User: Which surface does this nanobody cover on its target, an antibiotic biosynthesis monooxygenase from Rhodobacterales?

Target: MQLLCRHDLTDFDAWKAAFDQAAEERRNAGLTVLQAWREADRETRIFVLYEVNVRDKAETYLATEARLMAGRAGVTDSSHHFLQTL

Starting nanobody: QVQLVESGGGLVQAGGSLRLSCAASGRISSSYVMGWFRQAPGKERDIVAAINYKGSDAYYADSVKGRFTISRDNAKNTVYLQMNSLKPEDTAVYYCNALSYNYSSPDDMDSWGQGTQVTVSS

The two are predicted to dock like this:
């Protein structure tokens, strides 16, 4: 199972610093970063793809620690999509 | 339009205990994490603890780890916060709310109850 997240940012460097600092929290949530992108024509929109090892832990992390980090790092909008292979 | 009602607050001496209850009046999706928050006068509202639907995973703020325990009883549609070893710094109004991983804005929590006052005296 994968998780695709989109974040709209006010400050990429602030987000990147917060994201890098959260590596242990992501690991504890069973999330492994597979890829990250910036939208080609919109510098303030990024996407991150994760492998999901424990869905319940990922949902709790997204609703709590990740949400707090996102707010502090100036994220203005997000979406979160748990994905199954077609 | 879930209504959440907090109760169980009161005045307690430092080192004492209280148990808060959060009773839901409507249906809450199993995809929601239930959270306890607190707000002291002149301070922002902060998350204290959260628990997933199954009760299999819980989050605690560093300031309360080892002292507070969140639990839930799905048959009663109720979430509890057991607060032990209370300190004057824990004095606040305590609120519960439902948290979704699928938020749009990280700060968008626009429906709060009256809360329950906890006062810890020295």
């Amino acid at each position: 199972m994968q998780l695709l997240c989109r974040h709209d940012l006010t400050d990429f460097d602030a987000w990147k610093a917060a994201f890098d600092q959260a590596a242990e929290e992501r690991r504890n949530a069973g999330l492994t970063v597979l890829q990250a992108w910036r939208e080609a024509d919109r510098e303030t929109r990024i996407f991150v793809l994760y492998e999901v090892n424990v869905r319940d832990k990922a949902e709790t992390y997204l609703a709590t620690e990740a949400r707090l980090m996102a707010g502090r790092a100036g994220v203005t909008d997000s979406s979160h999509h748990f994905l199954q292979t077609l | 339009q879930v209504q959440l009602v907090e109760s169980g607050g009161g005045l307690v001496q430092a080192g004492g205990s209280l148990r808060l209850s959060c009773a839901a009046s409507g249906r809450i999706s199993s995809s929601y994490v239930m959270g306890w928050f607190r707000q002291a006068p002149g301070k922002e509202r902060d998350i204290v603890a959260a628990i997933n639907y199954k009760g299999s995973d819980a989050y605690y703020a560093d300031s309360v780890k080892g002292r507070f325990t969140i639990s839930r009883d799905n048959a009663k549609n109720t979430v509890y916060l057991q607060m032990n070893s209370l300190k004057p710094e824990d004095t606040a109004v305590y609120y519960c709310n439902a948290l979704s991983y699928n938020y749009s804005s990280p700060d968008d929590m626009d429906s709060w109850g009256q809360g329950t006052q906890v006062t810890v005296s020295s």

Reply: It covers a helix and a neighbouring strand. The binder's CDR1, CDR2 and framework meet the helix around target Asp56 to Leu68, while CDR3 reaches across to the strand around target Ser78 to Phe82. Numbering runs sequentially along each chain, with no antibody scheme. All structures and outcomes here come from computation, and none reflects a measured affinity.

User: Each round mutates the parent, the best design so far. What does Y101T in CDR3 do?

Reply: It ranks worse. Binder Tyr101 lies against target Glu59, Leu62 and Phe82, with a backbone hydrogen bond to His80. Threonine keeps only the Glu59 contact. Binder Tyr103 gains a hydrogen bond to the target's Leu62 backbone, but that apparently cannot replace a ring spanning helix and strand.

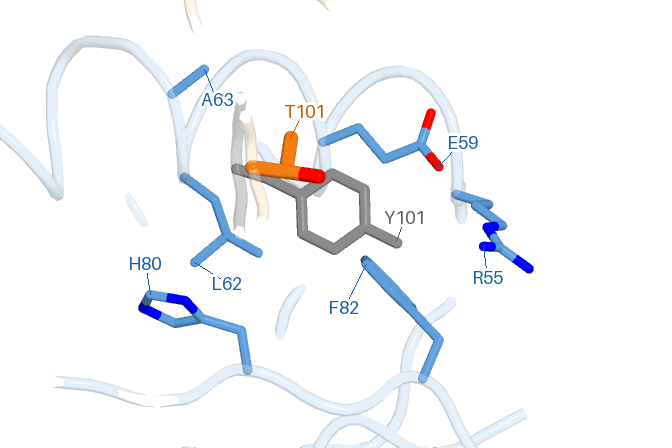
Y101T near target Glu59, Leu62, His80 and Phe82, with the old side chain gray, the new one orange and target residues blue. Only one of the repeated predictions is pictured each time, with dashes for its possible hydrogen bonds; the discussion ignores those that don't recur across predictions.

User: And S56T in CDR2?

Reply: The ranking is essentially unchanged, so the parent stays. Serine and threonine both just graze target Asp56, and the extra methyl group finds no new partner.

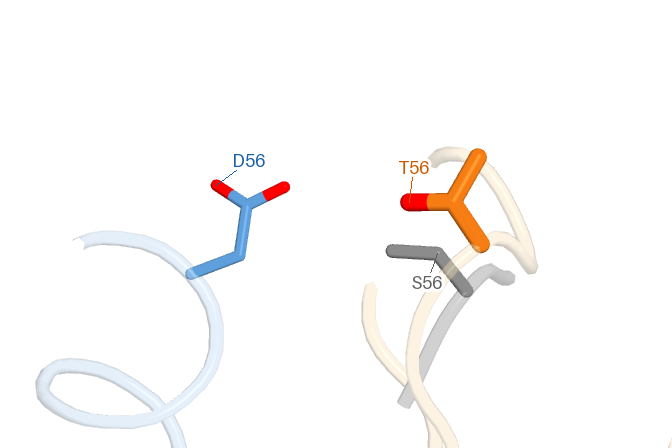
S56T beside target Asp56.

User: What about V33N in CDR1?

Reply: The modelled interface deteriorates sharply. Binder Val33 rests on target Ala63, whereas the asparagine variant has no reliable docking position. A polar amide probably suits this small nonpolar contact poorly.

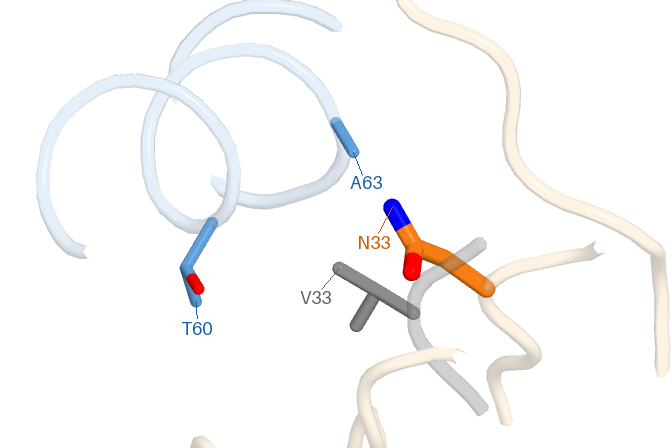
V33N with target Thr60 and Ala63.

User: How does S104V in CDR3 fare?

Reply: It ranks better and becomes the parent. Valine preserves the serine's backbone hydrogen bonding with target Ser78 and adds packing against Arg67. Its branched shape favors extended backbones, which may suit pairing with a strand. Binder Leu99 also gains contact with target Arg67, and binder Tyr101 with Glu59 and Ala63, although binder Ile47 and Tyr103 give up some packing.

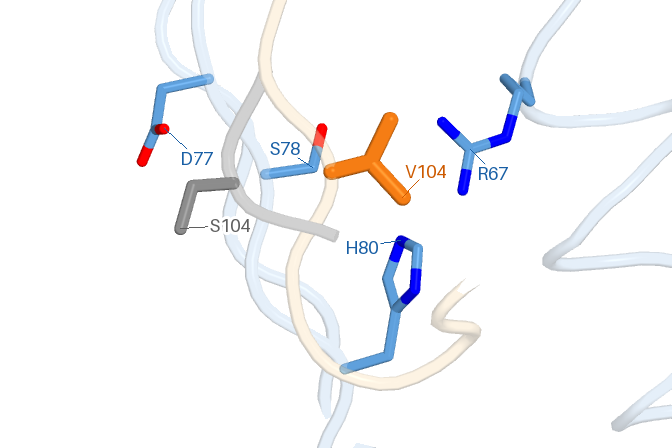
S104V among target Arg67, Asp77, Ser78 and His80.

User: What happens with S100Q and N102Y together in CDR3?

Reply: The pair is predicted to weaken binding. Binder position 100 still hydrogen-bonds through its backbone to target Arg67, and position 102 still pairs with the backbone of target His80. With those intact and a little packing gained elsewhere, the contacts explain neither the decline nor which mutation causes it.

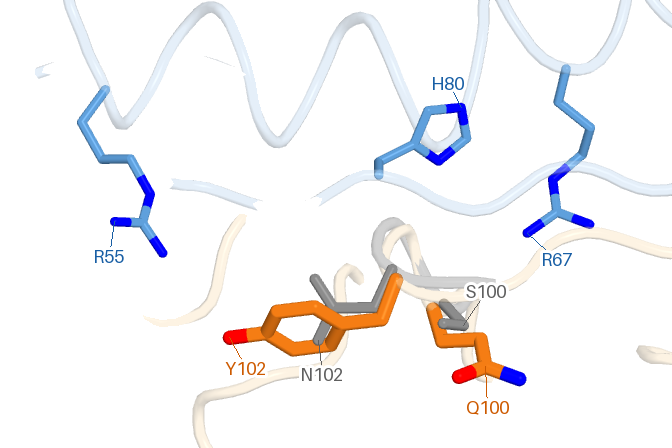
S100Q and N102Y near target Arg55, Arg67 and His80.

User: What does Y101P do?

Reply: It ranks far worse. Proline retains contact with target Glu59 and the backbone bond to His80, but loses the tyrosine's hydrogen bond to Glu59 and its packing on Leu62, Ala63 and Phe82. Losing the aromatic ring probably matters again, and proline may also strain the loop.

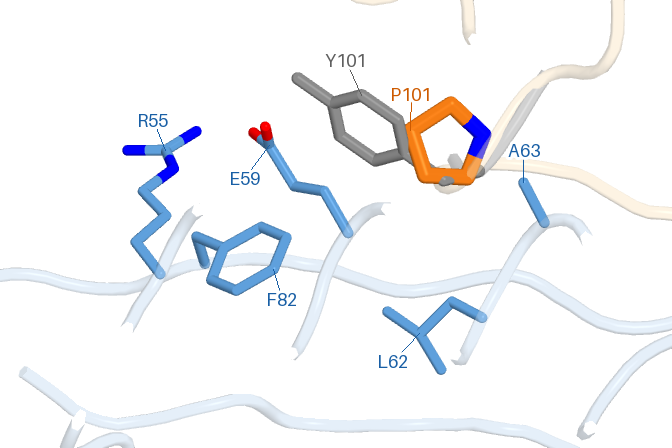
Y101P with target Glu59, Leu62, Ala63 and Phe82.

User: How about Y59V in CDR2 with S105D in CDR3?

Reply: Together they are expected to hurt badly. Binder Tyr59 covers target Thr64 and Glu65, while valine touches Thr60 instead. Binder Ser105 only brushes target Thr76 and Asp77, and aspartate there puts a negative charge near Asp77. Lost packing and repulsion are both plausible causes, and this round cannot separate them.

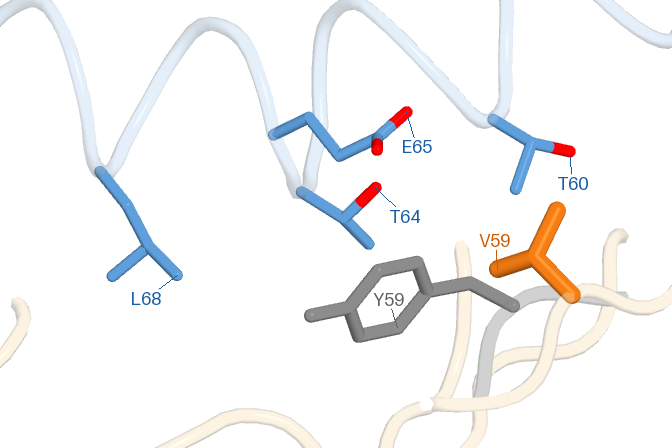
Y59V with target Thr60, Thr64, Glu65 and Leu68.

User: And N52S in CDR2?

Reply: The modelled interface deteriorates. Binder Asn52 lightly touches target Asp56, Glu59 and Thr60, and serine reaches only Thr60. The salt bridge from binder Lys54 to target Asp56 also disappears, so the asparagine may help position the loop.

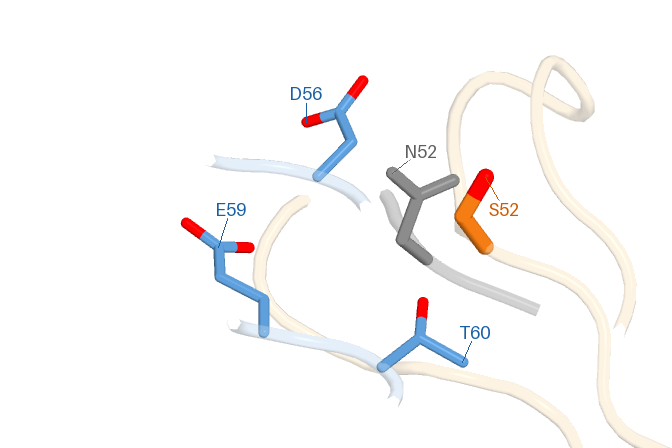
N52S near target Asp56, Glu59 and Thr60.

User: What comes of Y59D?

Reply: Binding is predicted to weaken greatly. The tyrosine's packing on target Thr64 and Glu65 gives way to a carboxylate near Glu65, which likely repels it. Salt bridges from binder Lys54 to target Asp56 and from binder Asp108 to target Arg67 go too. Both replacements tried here remove the ring from the same patch, suggesting that its coverage matters.

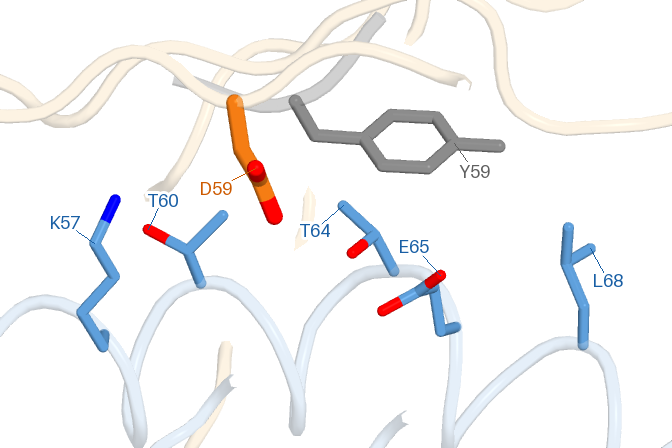
Y59D near target Thr64, Glu65 and Leu68.

User: What about S56G with S105T?

Reply: This combination ranks worse. In the current parent, binder Ser56 hydrogen-bonds to target Asp56, which glycine's missing side chain cannot do. Binder Thr105, like the serine, makes only glancing contacts. Binder Asp57 also loses its hold on target Asp56, Lys57 and Thr60. A loosened CDR2 could be responsible, though neither mutation is isolated.

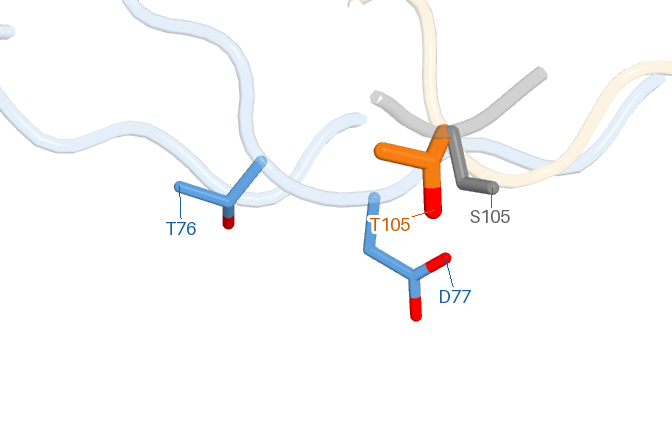
S105T beside target Thr76 and Asp77.

User: How does D57K in CDR2 turn out?

Reply: It ranks much worse, and the nanobody shifts on the target. Binder Asp57 contacts target Asp56 and Lys57 and hydrogen-bonds to Thr60, while lysine keeps only the Asp56 contact. A positive charge probably fits poorly beside target Lys57. Binder Lys54, Ser56 and Tyr59 lose interactions as well, and a new salt bridge from binder Glu44 to target Arg72 does not compensate.

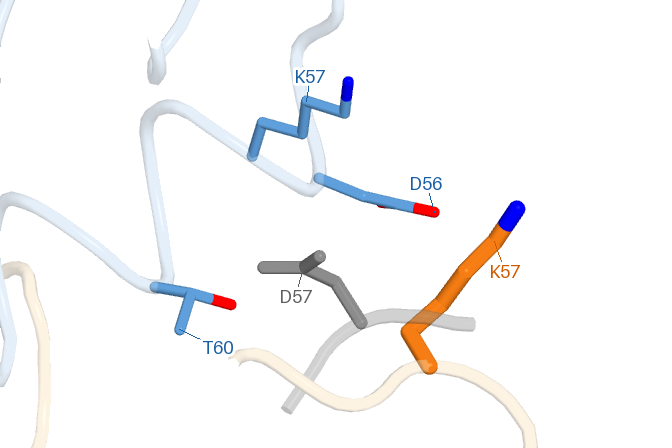
D57K with target Asp56, Lys57 and Thr60.

User: And N102R in CDR3?

Reply: The modelled interface improves, so Arg102 is carried forward with Val104. The backbone pairing with target His80 persists, and binder Val104 now packs against His80 too. The arginine itself sits near the similarly charged target Arg55, so its own contacts do not explain the gain.

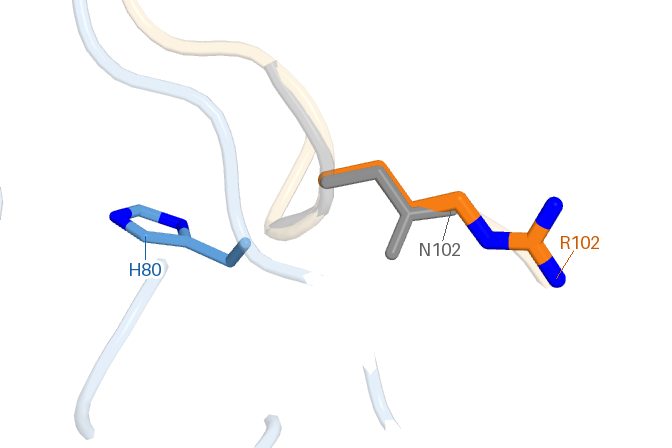
N102R beside target His80.

User: What do S105R and M109L in CDR3 do?

Reply: They are predicted to strengthen binding, and both join the parent. Where binder Ser105 made only slight contact, arginine lies against target Asp77 and forms a salt bridge with it. Binder Leu109 has less contact with target Arg67 than methionine had. The charge pairing is an appealing explanation, but the credit belongs to the two mutations together.

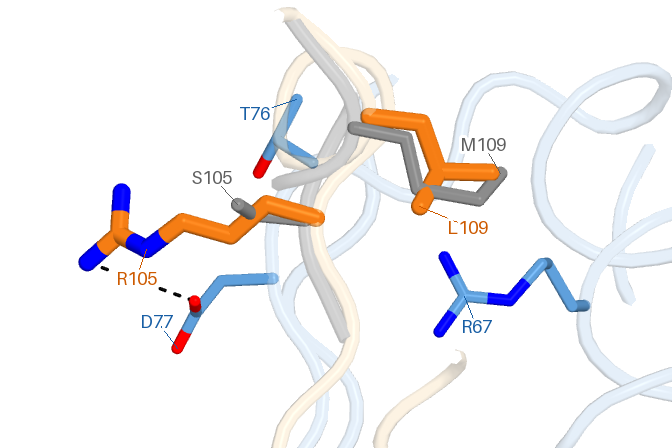
S105R and M109L with target Arg67, Thr76 and Asp77.

User: What if R105Y follows?

Reply: That is expected to hurt. Tyrosine still lies against target Asp77 but cannot form the salt bridge, and binder Tyr101 loses a hydrogen bond that it makes to target Arg55 in this parent. The comparison suggests that positive charge at binder position 105 offers more than bulk alone.

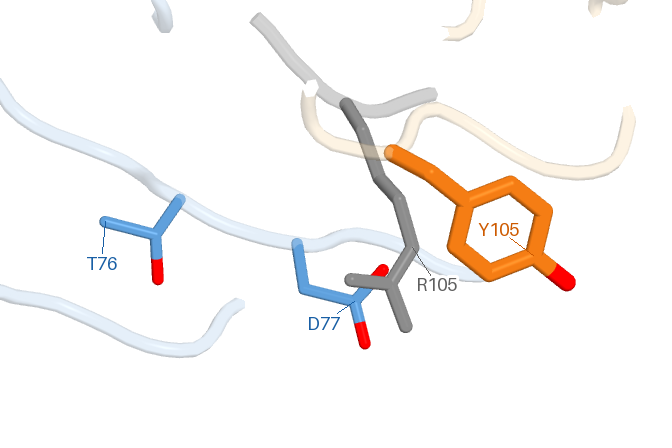
R105Y beside target Thr76 and Asp77.

User: How does A58T in CDR2 compare?

Reply: It ranks far below the parent. Either residue hardly reaches target Thr60, so direct contacts say little. Elsewhere, binder Asp57 loses its salt bridge to target Lys57, and binder Tyr101 its hydrogen bond to target Arg55. The branched side chain may disturb how CDR2 sits.

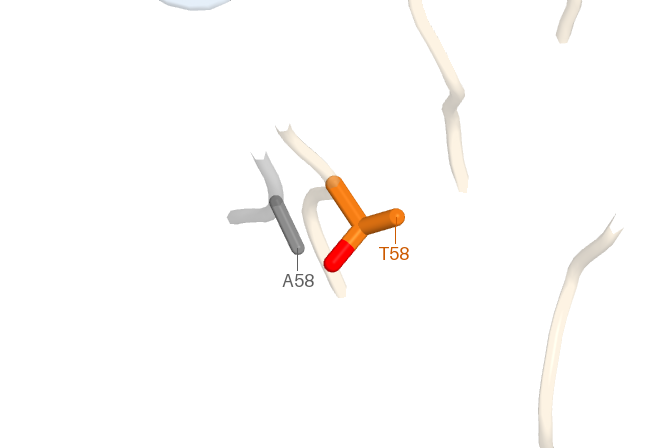
A58T, with no target residue close enough to be drawn.

User: What about D57S with Y101A?

Reply: Predicted binding weakens. Binder Ser57 keeps the hydrogen bond to target Thr60 but loses the salt bridge to Lys57. Binder Ala101 retains the Glu59 contact and the backbone bond to His80, but gives up hydrogen bonds to target Arg55 and Glu59 and packing on Leu62, Ala63 and Phe82. Either loss could account for the result.

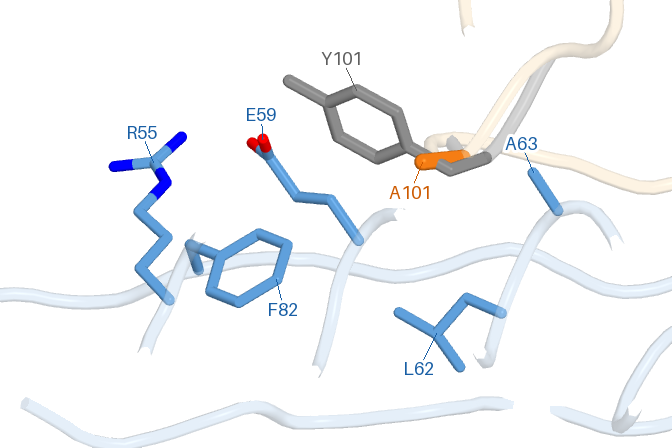
Y101A with target Arg55, Glu59, Leu62, Ala63 and Phe82.

User: And Y101E with D108E, both in CDR3?

Reply: The modelled interface deteriorates severely. Binder Glu101 touches target His80, but abandons the ring's packing and brings negative charge near target Glu59. Binder Asp108 forms a salt bridge with target Arg67, whereas the longer glutamate finds no stable partner, suggesting that reach matters as well as charge. Their separate shares are unknown.

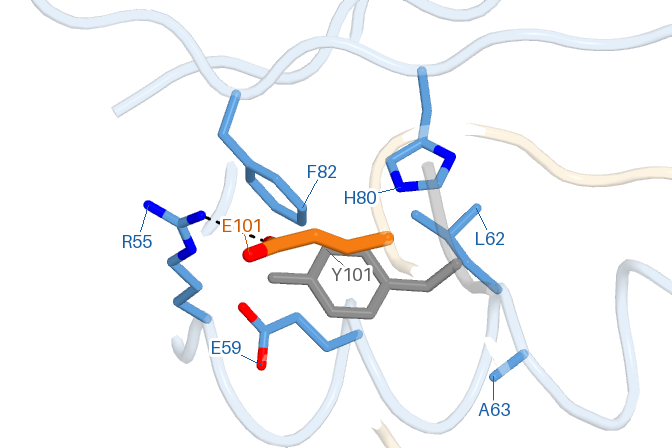
Y101E among target Arg55, Glu59, Leu62, His80 and Phe82.

User: What does L109N do?

Reply: It ranks worse. Binder Leu109 only skims target Arg67, and asparagine makes no lasting contact. The links from binder Asp57 to target Lys57 and from binder Tyr101 to target Arg55 also drop out. A nonpolar residue here may support the CDR3 conformation indirectly.

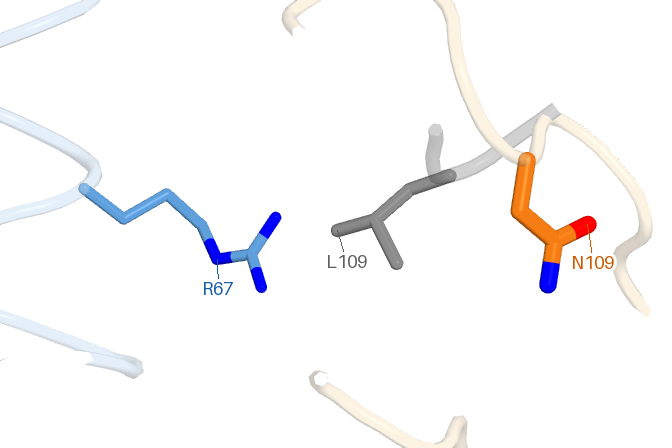
L109N near target Arg67.

User: How do V33N and S56Y fare together?

Reply: They rank far worse. The parent has binder Val33 on target Ala63 and binder Ser56 hydrogen-bonded to target Asp56, but the variant cannot be placed with confidence. V33N alone had that effect on an earlier parent, so little can be concluded about Tyr56.

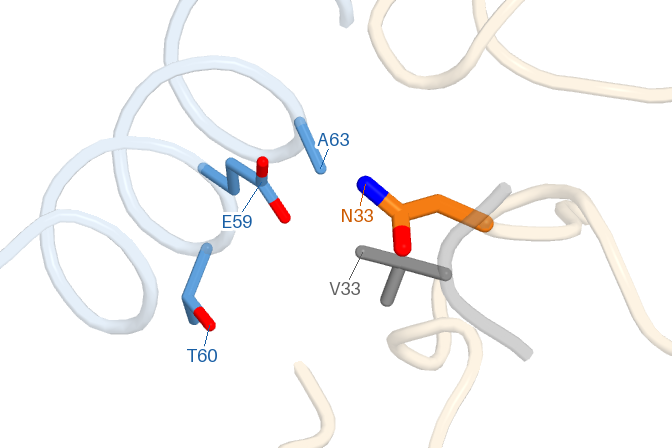
V33N with target Glu59, Thr60 and Ala63.

User: Which design is best overall?

Reply: The one carrying N102R, S104V, S105R and M109L, all in CDR3. It ranks far better than the start, and its interface is predicted with confidence.

Its sequence: QVQLVESGGGLVQAGGSLRLSCAASGRISSSYVMGWFRQAPGKERDIVAAINYKGSDAYYADSVKGRFTISRDNAKNTVYLQMNSLKPEDTAVYYCNALSYRYVRPDDLDSWGQGTQVTVSS

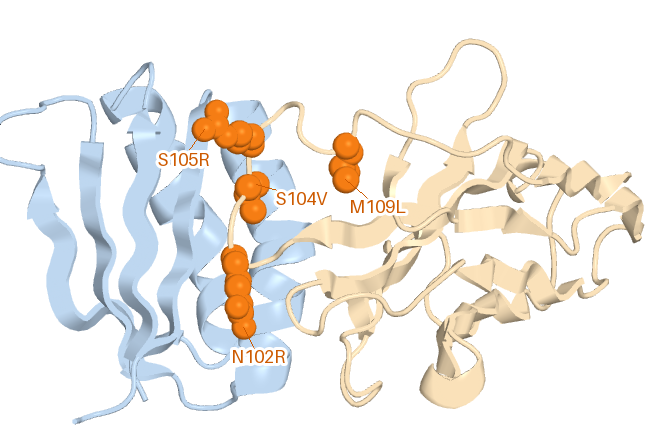
The whole final complex, with the target pale blue, the binder pale orange and side chains that differ from the start as orange spheres.

User: So what does this target want from a binder?

Reply: Along the helix, the predictions favor nonpolar binder Val33 on target Ala63 and aromatic binder Tyr59 over target Thr64 and Glu65. Binder Lys54, Ser56 and Asp57 supply complementary charges and hydrogen bonds to target Asp56, Lys57 and Thr60, perhaps supported by binder Asn52 and a small Ala58. Between helix and strand, they favor binder Tyr101, whose ring reaches target Leu62 and Phe82.

Along the strand, they favor backbone pairing from binder Arg102 and Val104 to target His80 and Ser78, with the valine also packing on Arg67. Binder Arg105 supplies positive charge for target Asp77, binder Asp108 offers a short acidic partner for target Arg67, and leucine is preferred to asparagine at binder position 109.

They disfavor removing the tyrosine ring at binder position 59 or 101, and placing asparagine at 33, lysine at 57 or threonine at 58. Designs that put acidic side chains beside target Glu59, Glu65 or Asp77 also rank poorly, though only the Glu65 case appears as a single mutation.